Engineer: The target is a BFD-like [2Fe-2S]-binding domain from Dethiosulfovibrio: MEDWKKAPQDTVVCESCNMTKRDVVKALASGAETVEDVIAAASGQSDRCDCKEDVQAIIDAYLPSIKSMKSGCCCKGDCC

The starting antibody Fv is: VH: QVQLQQSGAELVKPGASVKLSCKASGYTFTNSSMHWVKQRPGQGLEWIGEINELLDFDNYNQIFEGKATLTVDKSSTTAYLQLSSLTSEDSAVYYCARESGRNYAGFYWGQGTSVTVSS VL: DIVMTQSPSSLTVTAGEKVTMTCKSSQSLTLLSNGRSYLTWYQQIPGQPPKLLIYWVPNRYSGVPDRFTGSGSGTDFTLTISSVQAEDLAVYYCQNKFFTPLTFGVGTKLELK

Here is the predicted structure of the unmutated complex.
Amino acid sequence: MEDWKKAPQDTVVCESCNMTKRDVVKALASGAETVEDVIAAASGQSDRCDCKEDVQAIIDAYLPSIKSMKSGCCCKGDCC
Amino acid sequence: QVQLQQSGAELVKPGASVKLSCKASGYTFTNSSMHWVKQRPGQGLEWIGEINELLDFDNYNQIFEGKATLTVDKSSTTAYLQLSSLTSEDSAVYYCARESGRNYAGFYWGQGTSVTVSS
Amino acid sequence: DIVMTQSPSSLTVTAGEKVTMTCKSSQSLTLLSNGRSYLTWYQQIPGQPPKLLIYWVPNRYSGVPDRFTGSGSGTDFTLTISSVQAEDLAVYYCQNKFFTPLTFGVGTKLELK
């Protein structure tokens, strides 16, 4: 089983879109939550990417942690 | 609340390097990137790049590749911006910034560090 | 890179007037999958860092007075100040907050007569 959290940032996720792990994680950090939004942020050409399973796997690995930390921060009117 | 405290003003000579710091403080831990933004006197804002230690990535605006290097010290919660081969074009105020609020809201900004490059 | 075009470059108004300024992006900042517009507005008072006013247009940041309203979607956005007060004299910047490199408009300067 591939653990995407341990992969190098420059690991190619999608050769058809020339997309790396860094590109996927940046999109998630910017607010993307779906494969389509990630691909739009990273390449702008979602209809040419044939790597949606790998992108989804990275989303599954990272997005829950990102959302959990964000949702647990609001304590004084200015979320951390 | 999160606060961003930046290092003091720098007066430096052309060709030198400078390393600016931005210390994050507050009781709340976040997953957001530390961003850096340049503002030349009387001009607008240019995004330099971002570094996210928890998610293990960085991303640079291409116009700053080779000029700027972003690093983070986990133990001190301090981010750094290093500027190399300084010219007068690098004279500016440099801000660190972090997302404020839930869900990747806009930036909360440090107070800025003025860099003056003069011969 | 997404170009952010603000207009006008400056406004001179009387206290109490309604002010409208615009920001146009070279590409849509509204994602169809979630409907969010990743356009942010900042206020910068001379000598101070920028301060967040509006995020994910039209959401007003905590503590920002009700007289500030962000609107628009896609490529066309507006910041409105319903009744300008002296403390509103500043430069206002719009920002693409989603597509890297993140980009800012050149600003609209608000001055009082």

How does it sit?

Analyst: All structures and binding outcomes here come from computation, not measurement. Numbering is sequential along each chain, with H: marking heavy-chain and L: light-chain residues. CDR-H2 lies against target Val25, Lys26, Ala29 and Met69, while CDR-H3 reaches target Leu28 through Gly31. CDR-L1 meets target Asp37, and CDR-L3 covers target Ser30 through Ala32 and Ala41. This design is our reference until a candidate beats it.

Engineer: What about H:Thr30Lys with H:Ser100Tyr? Neither original residue steadily touches the target.

Analyst: The pair is expected to hurt. No reliable pose emerges. Larger side chains may disturb CDR-H1 or CDR-H3, but contacts offer no explanation.

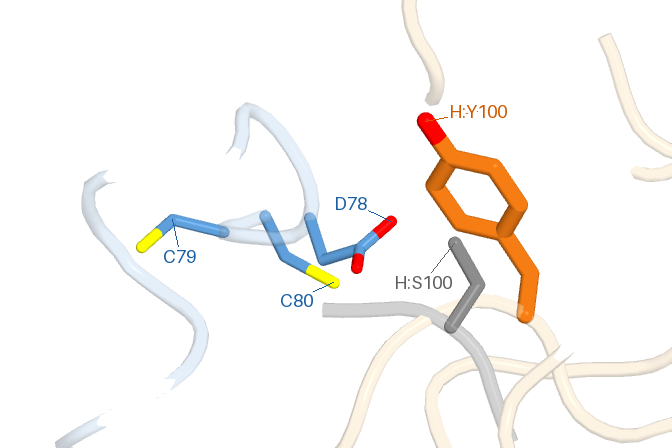
H:Ser100Tyr near target Asp78, Cys79 and Cys80, with the old side chain gray, the new orange and the target blue. Dashes in these pictures mark polar contacts in a single prediction; the text follows the consensus of the predictions, so the two can differ.

Engineer: Take H:Leu55Glu with H:Gly101Arg. The leucine packs against target Val25, Tyr62 and Ile66 and makes a backbone hydrogen bond with Gln9; the glycine grazes target Lys70.

Analyst: This is computed to be unfavorable, and the pose is uncertain. Glutamate probably suits that hydrophobic patch poorly, though arginine could also be responsible.

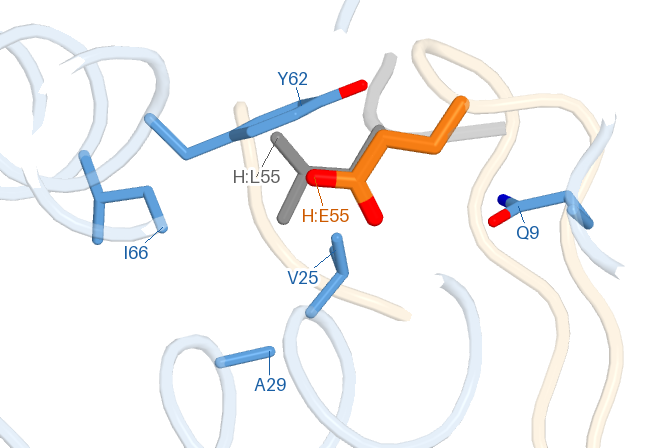
H:Leu55Glu overlaid on the reference pose, with target Val25, Tyr62 and Ile66.

Engineer: And H:Tyr104Leu? This CDR-H3 tyrosine hydrogen-bonds to the target's Leu28 backbone and packs against Ala29, Ser30, Gly31 and Lys70.

Analyst: On this reference it is expected to hurt, leaving no dependable pose. Leucine cannot make that side-chain hydrogen bond, which this arrangement may need.

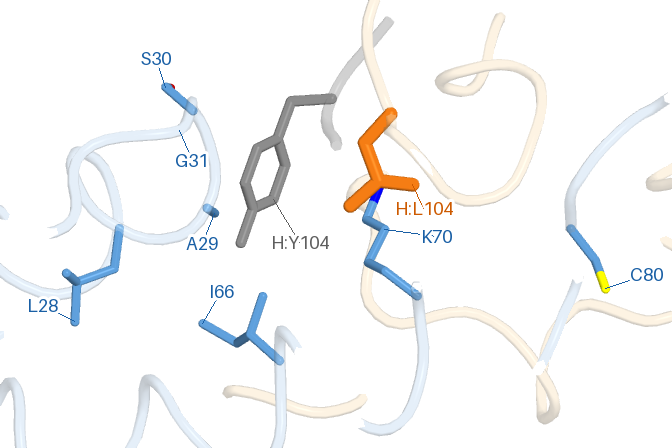
H:Tyr104Leu overlaid on the reference pose, with target Leu28 through Gly31 and Lys70.

Engineer: Consider H:Asp58Asn with L:Ser33Phe. The aspartate holds target Arg22 by a salt bridge and a backbone hydrogen bond; the serine hydrogen-bonds to target Asp37.

Analyst: These are computed to be strongly unfavorable, with the placement unresolved. Asparagine lacks the charge and phenylalanine the hydroxyl, so polar anchors on both chains are probably weakened.

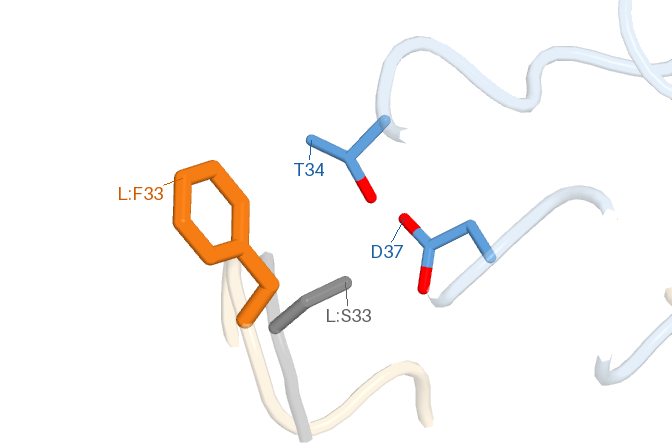
L:Ser33Phe overlaid on the reference pose, with target Thr34 and Asp37.

Engineer: How does L:Tyr38Leu fare? That CDR-L1 tyrosine only brushes target Ser30 and Gly31.

Analyst: It is expected to hurt, and no firm pose results. Such faint contacts explain little; the ring may support neighboring loops.

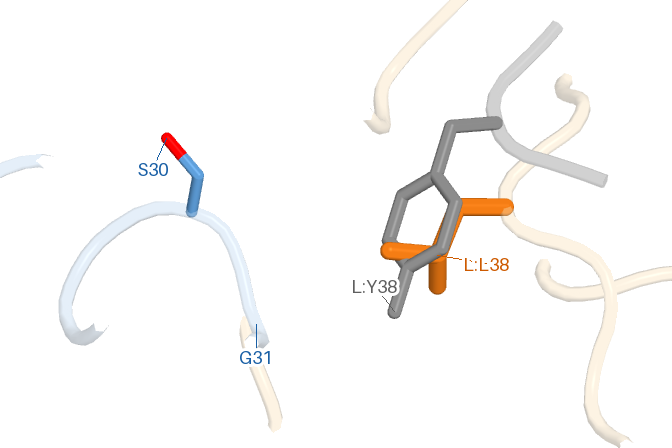
L:Tyr38Leu beside target Ser30 and Gly31.

Engineer: What of H:Phe29Val with L:Thr100Ile? The phenylalanine has no steady target contact, and the CDR-L3 threonine just reaches target Lys26.

Analyst: The combination is computed to be unfavorable and cannot be placed with confidence. Valine may underfill its space in CDR-H1, or isoleucine may crowd CDR-L3.

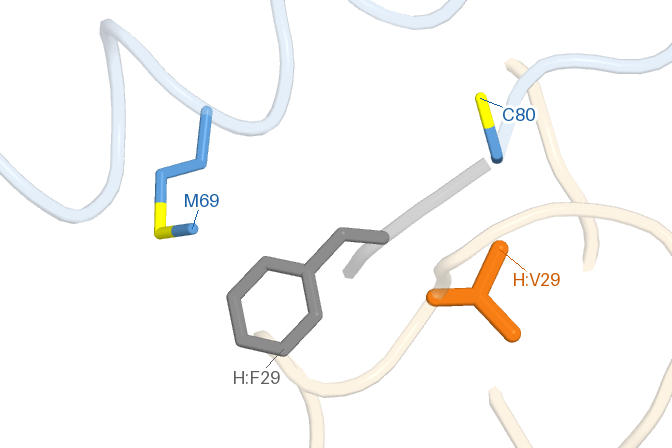
H:Phe29Val overlaid on the reference pose, with target Met69 and Cys80.

Engineer: Suppose H:Tyr104Glu replaces the tyrosine that bonds to the target's Leu28 backbone.

Analyst: That is expected to hurt, with an unreliable pose. A carboxylate normally cannot donate a hydrogen bond, and shedding its water beside target Ala29 and Gly31 is probably costly.

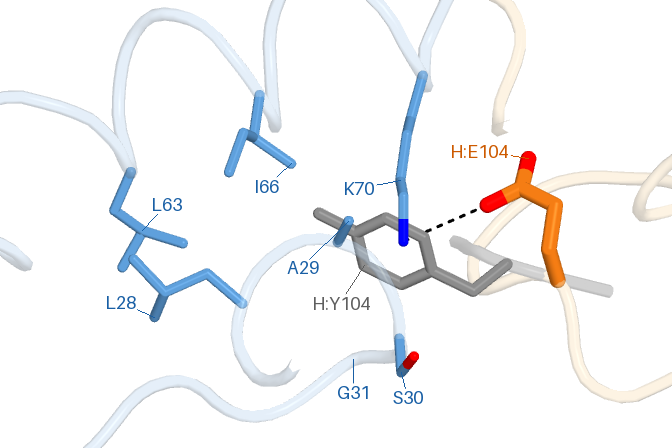
H:Tyr104Glu near target Leu28 through Gly31 and Lys70.

Engineer: And L:Tyr38Leu with L:Thr100Phe? The tyrosine skims target Ser30 and Gly31, the threonine target Lys26.

Analyst: Together they are computed to be unfavorable, without a settled pose. The leucine is already a setback alone, so the phenylalanine's effect is unclear.

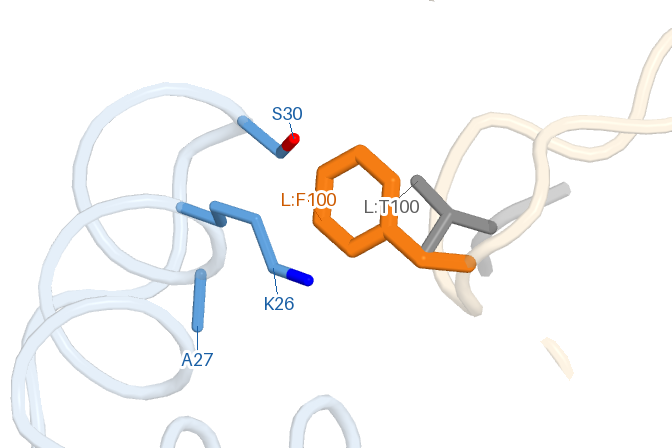
L:Thr100Phe near target Lys26, Ala27 and Ser30.

Engineer: What does L:Ser62Thr do? This CDR-L2 serine makes no lasting target contact.

Analyst: The added methyl is expected to hurt. The pose is doubtful, and the contacts do not say why.

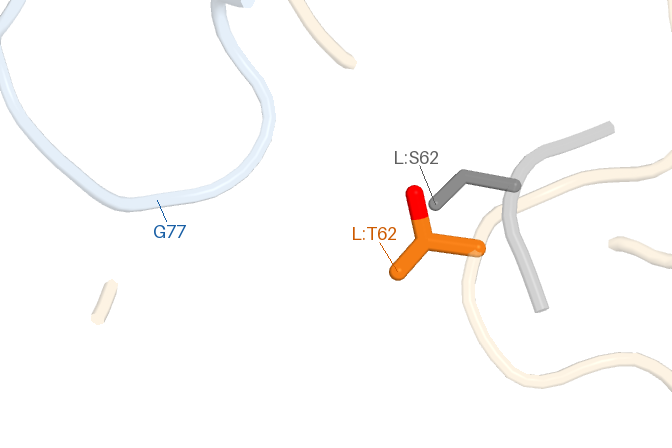
L:Ser62Thr near target Gly77.

Engineer: Take H:Asp56Arg with L:Ser33Arg. The aspartate has a backbone hydrogen bond with target Gln9, and the serine bonds to target Asp37.

Analyst: This candidate is expected to hurt badly, and yields no trustworthy pose. Arginine could pair with Asp37 in principle, but may be too long for the serine's place. Reversing a CDR-H2 charge near target Arg22 and Lys26 may also cause repulsion.

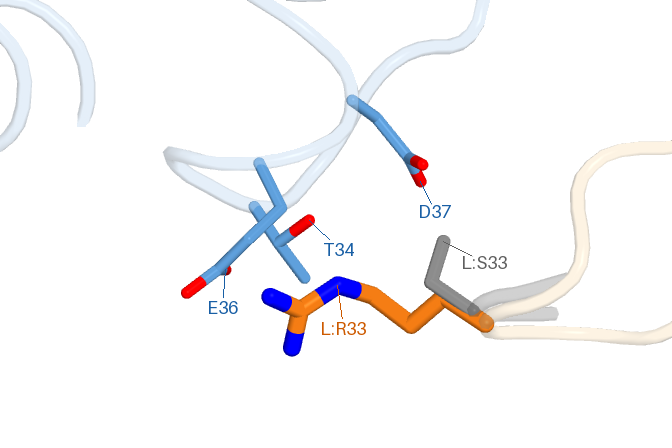
L:Ser33Arg overlaid on the reference pose, with target Thr34, Glu36 and Asp37.

Engineer: How about H:Phe57Trp with H:Asn59Ile? The phenylalanine rests on target Gln9, Val25, Lys26 and Ala29; the asparagine packs against and hydrogen-bonds to Lys26.

Analyst: They are computed to be unfavorable, and the binding geometry is unclear. Tryptophan may be too bulky against that helix, while isoleucine has no polar group for the lysine.

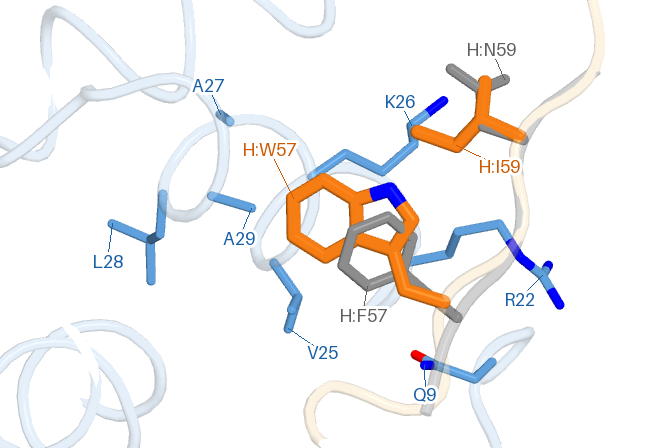
H:Phe57Trp and H:Asn59Ile overlaid on the reference pose, with target Val25, Lys26 and Ala29.

Engineer: And H:Leu55Met, where leucine meets target Gln9, Val25, Tyr62 and Ile66?

Analyst: Methionine is expected to hurt, with no convincing pose. Hydrophobicity alone seems insufficient; leucine's branched, less flexible shape may fit better.

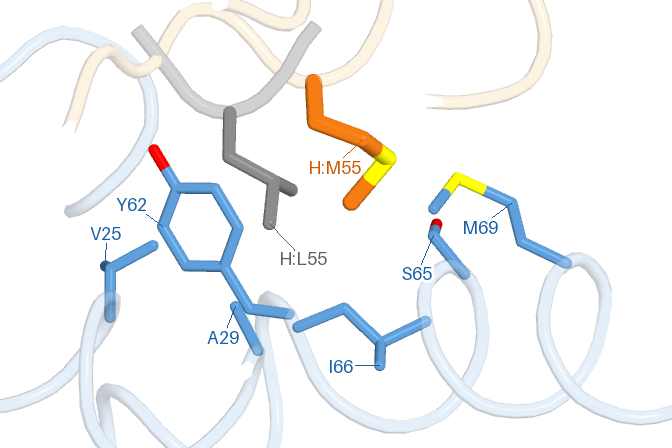
H:Leu55Met among target Val25, Tyr62, Ile66 and Met69.

Engineer: Consider H:Leu54Val with L:Arg36Asn. The leucine lies against target Met69, while the arginine has no stable target partner.

Analyst: The result is computed to be unfavorable, and the pose remains undetermined. Valine may fall short of Met69, although the lost CDR-L1 charge could matter too.

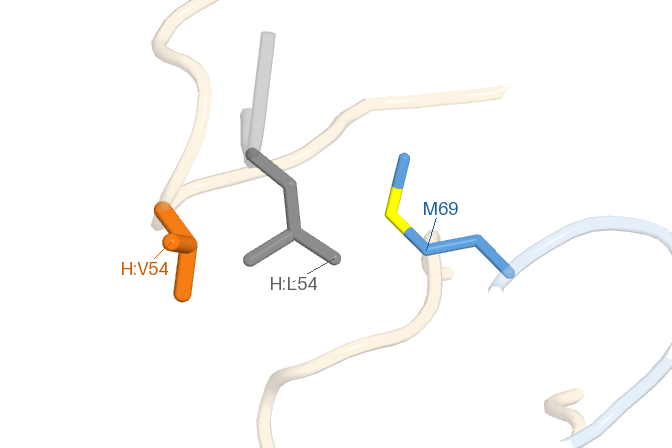
H:Leu54Val beside target Met69.

Engineer: What about H:Asn31Arg with L:Thr100Ser? The asparagine grazes target Met69, and the threonine target Lys26.

Analyst: The pair is expected to help and becomes the reference. Both new residues still only graze those partners, but the pose shifts. H:Leu54 gains packing on target Ser68, and H:Leu55 on target Ala29 and Met69. The hydrogen bonds from H:Leu55 to target Gln9 and H:Asn59 to target Lys26 disappear, as does H:Arg102's contact with target Cys79. Better leucine packing may outweigh those losses, though neither mutation can be credited separately.

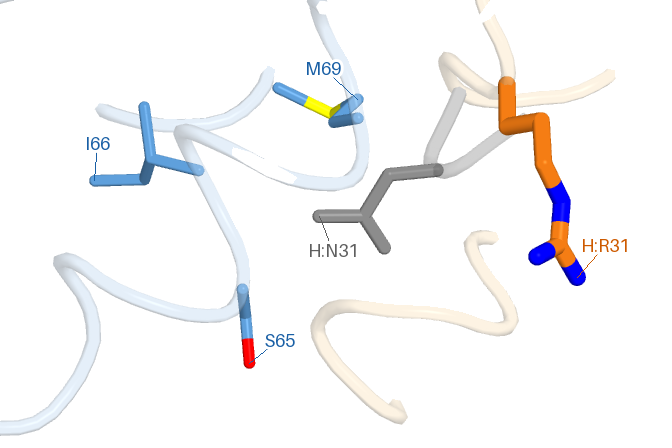
H:Asn31Arg near target Ser65, Ile66 and Met69.

Engineer: From there, what does H:Tyr104Asp do? The tyrosine now packs against target Ser30, Gly31, Met69 and Lys70.

Analyst: It is computed to be strongly unfavorable. Aspartate keeps no steady contact, and the pose moves. H:Asn59 regains its bond to target Lys26 and L:Tyr38 bonds to the target's Gly31 backbone, but H:Leu54 loses target Ser68 and H:Leu55 loses target Ala29. A short, charged side chain probably cannot cover this patch.

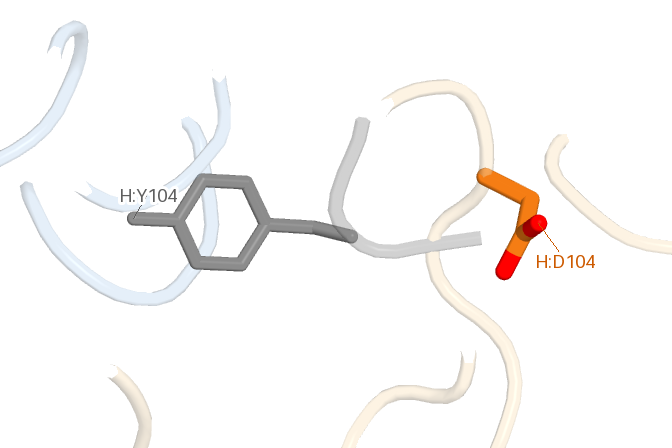
H:Tyr104Asp with the reference binder overlaid on the new pose, and no target residue close enough to draw.

Engineer: And H:Tyr104Leu on this reference, replacing that same packing?

Analyst: Here it is expected to help, and it is carried forward. Leucine lightly touches target Leu28 through Gly31, Met69 and Lys70. In the shifted pose tyrosine already lacks a steady bond to Leu28, so a smaller nonpolar residue may lose little and fit more easily. The same mutation can reverse its effect when its surroundings change.

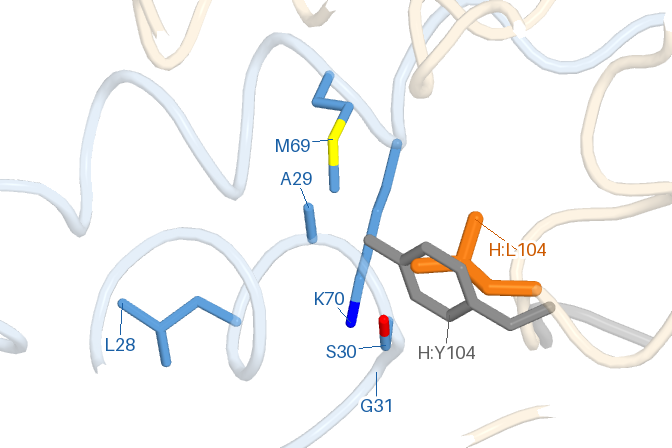
H:Tyr104Leu near target Leu28 through Gly31, Met69 and Lys70.

Engineer: How does L:Tyr38Leu fare now, with the tyrosine making no steady target contact?

Analyst: It is again computed to be unfavorable. Leucine brushes target Ser30, H:Arg102 picks up target Asp78 and Cys79, and L:Leu32 gains a backbone hydrogen bond with target Asp37. These gains do not explain the decline; the ring may matter within the antibody.

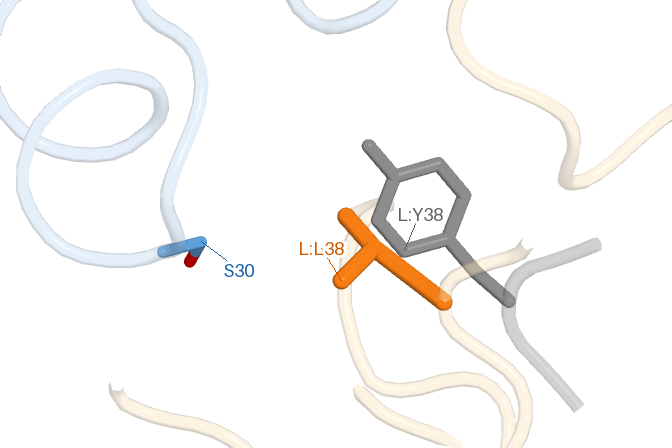
L:Tyr38Leu beside target Ser30.

Engineer: Take H:Phe29Ile with H:Phe57Leu. H:Phe29 has no regular target contact, while H:Phe57 rests on target Val25, Lys26 and Ala29.

Analyst: These are expected to help, giving a new reference. H:Ile29 forms a backbone-to-backbone hydrogen bond with target Gly72, and H:Leu57 keeps Val25 and Lys26 but not Ala29. Isoleucine may reshape CDR-H1, or leucine may ease crowding; their contributions cannot be separated.

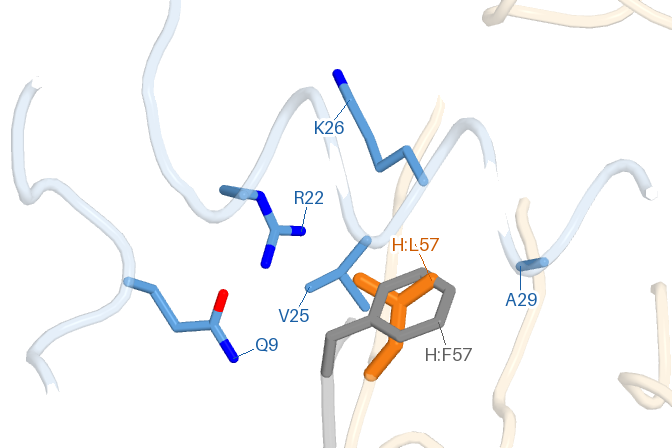
H:Phe57Leu against target Val25 and Lys26, with Ala29 nearby.

Engineer: Which design is best overall?

Analyst: That one, carrying H:Phe29Ile, H:Asn31Arg, H:Phe57Leu, H:Tyr104Leu and L:Thr100Ser. It is computed to be far more favorable than the start, with a confidently modelled interface: VH: QVQLQQSGAELVKPGASVKLSCKASGYTITRSSMHWVKQRPGQGLEWIGEINELLDLDNYNQIFEGKATLTVDKSSTTAYLQLSSLTSEDSAVYYCARESGRNLAGFYWGQGTSVTVSS VL: DIVMTQSPSSLTVTAGEKVTMTCKSSQSLTLLSNGRSYLTWYQQIPGQPPKLLIYWVPNRYSGVPDRFTGSGSGTDFTLTISSVQAEDLAVYYCQNKFFSPLTFGVGTKLELK

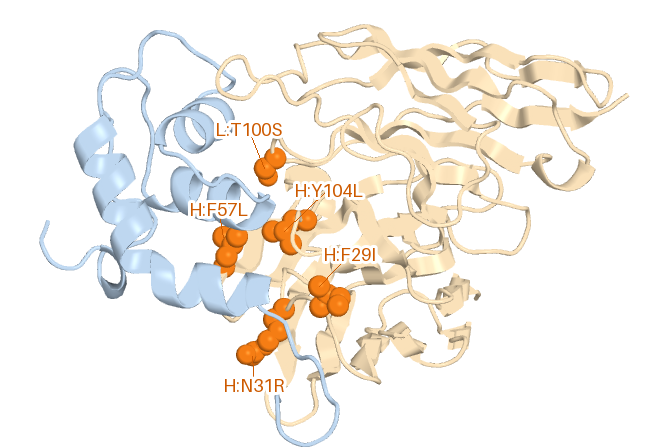
The final complex, with the target pale blue, the binder pale orange and the changed side chains as orange spheres.

Engineer: What does this target want from a binder?

Analyst: The predictions favor leucines in CDR-H2: H:Leu54 on target Ser68 and Met69, H:Leu55 on target Leu28, Ala29 and Met69, and H:Leu57 on target Val25 and Lys26. In CDR-H1, H:Thr28, H:Ile29 and H:Arg31 pair through their backbones with target Cys73, Gly72 and Met69, while H:Tyr27 packs against target Cys73 and Cys74.

Compact polar residues meet the target's charges: H:Asp58 at Arg22, H:Asn59 at Lys26, and L:Ser33 and L:Asn34 at Asp37. L:Leu31 covers target Asp37 and Ala40, and the aromatic L:Phe98 and L:Phe99 cover target Ala41, with L:Phe98 also reaching target Ser30 and Ala32.

The predictions argue against acidic residues at H:104, methionine at H:55 and leucine at L:38. Less certainly, since they come in pairs, they disfavor glutamate at H:55, removing CDR-H2's negative charges, and extra bulk at H:57, L:33 or L:100. At H:104, they favor leucine over tyrosine only in the shifted pose.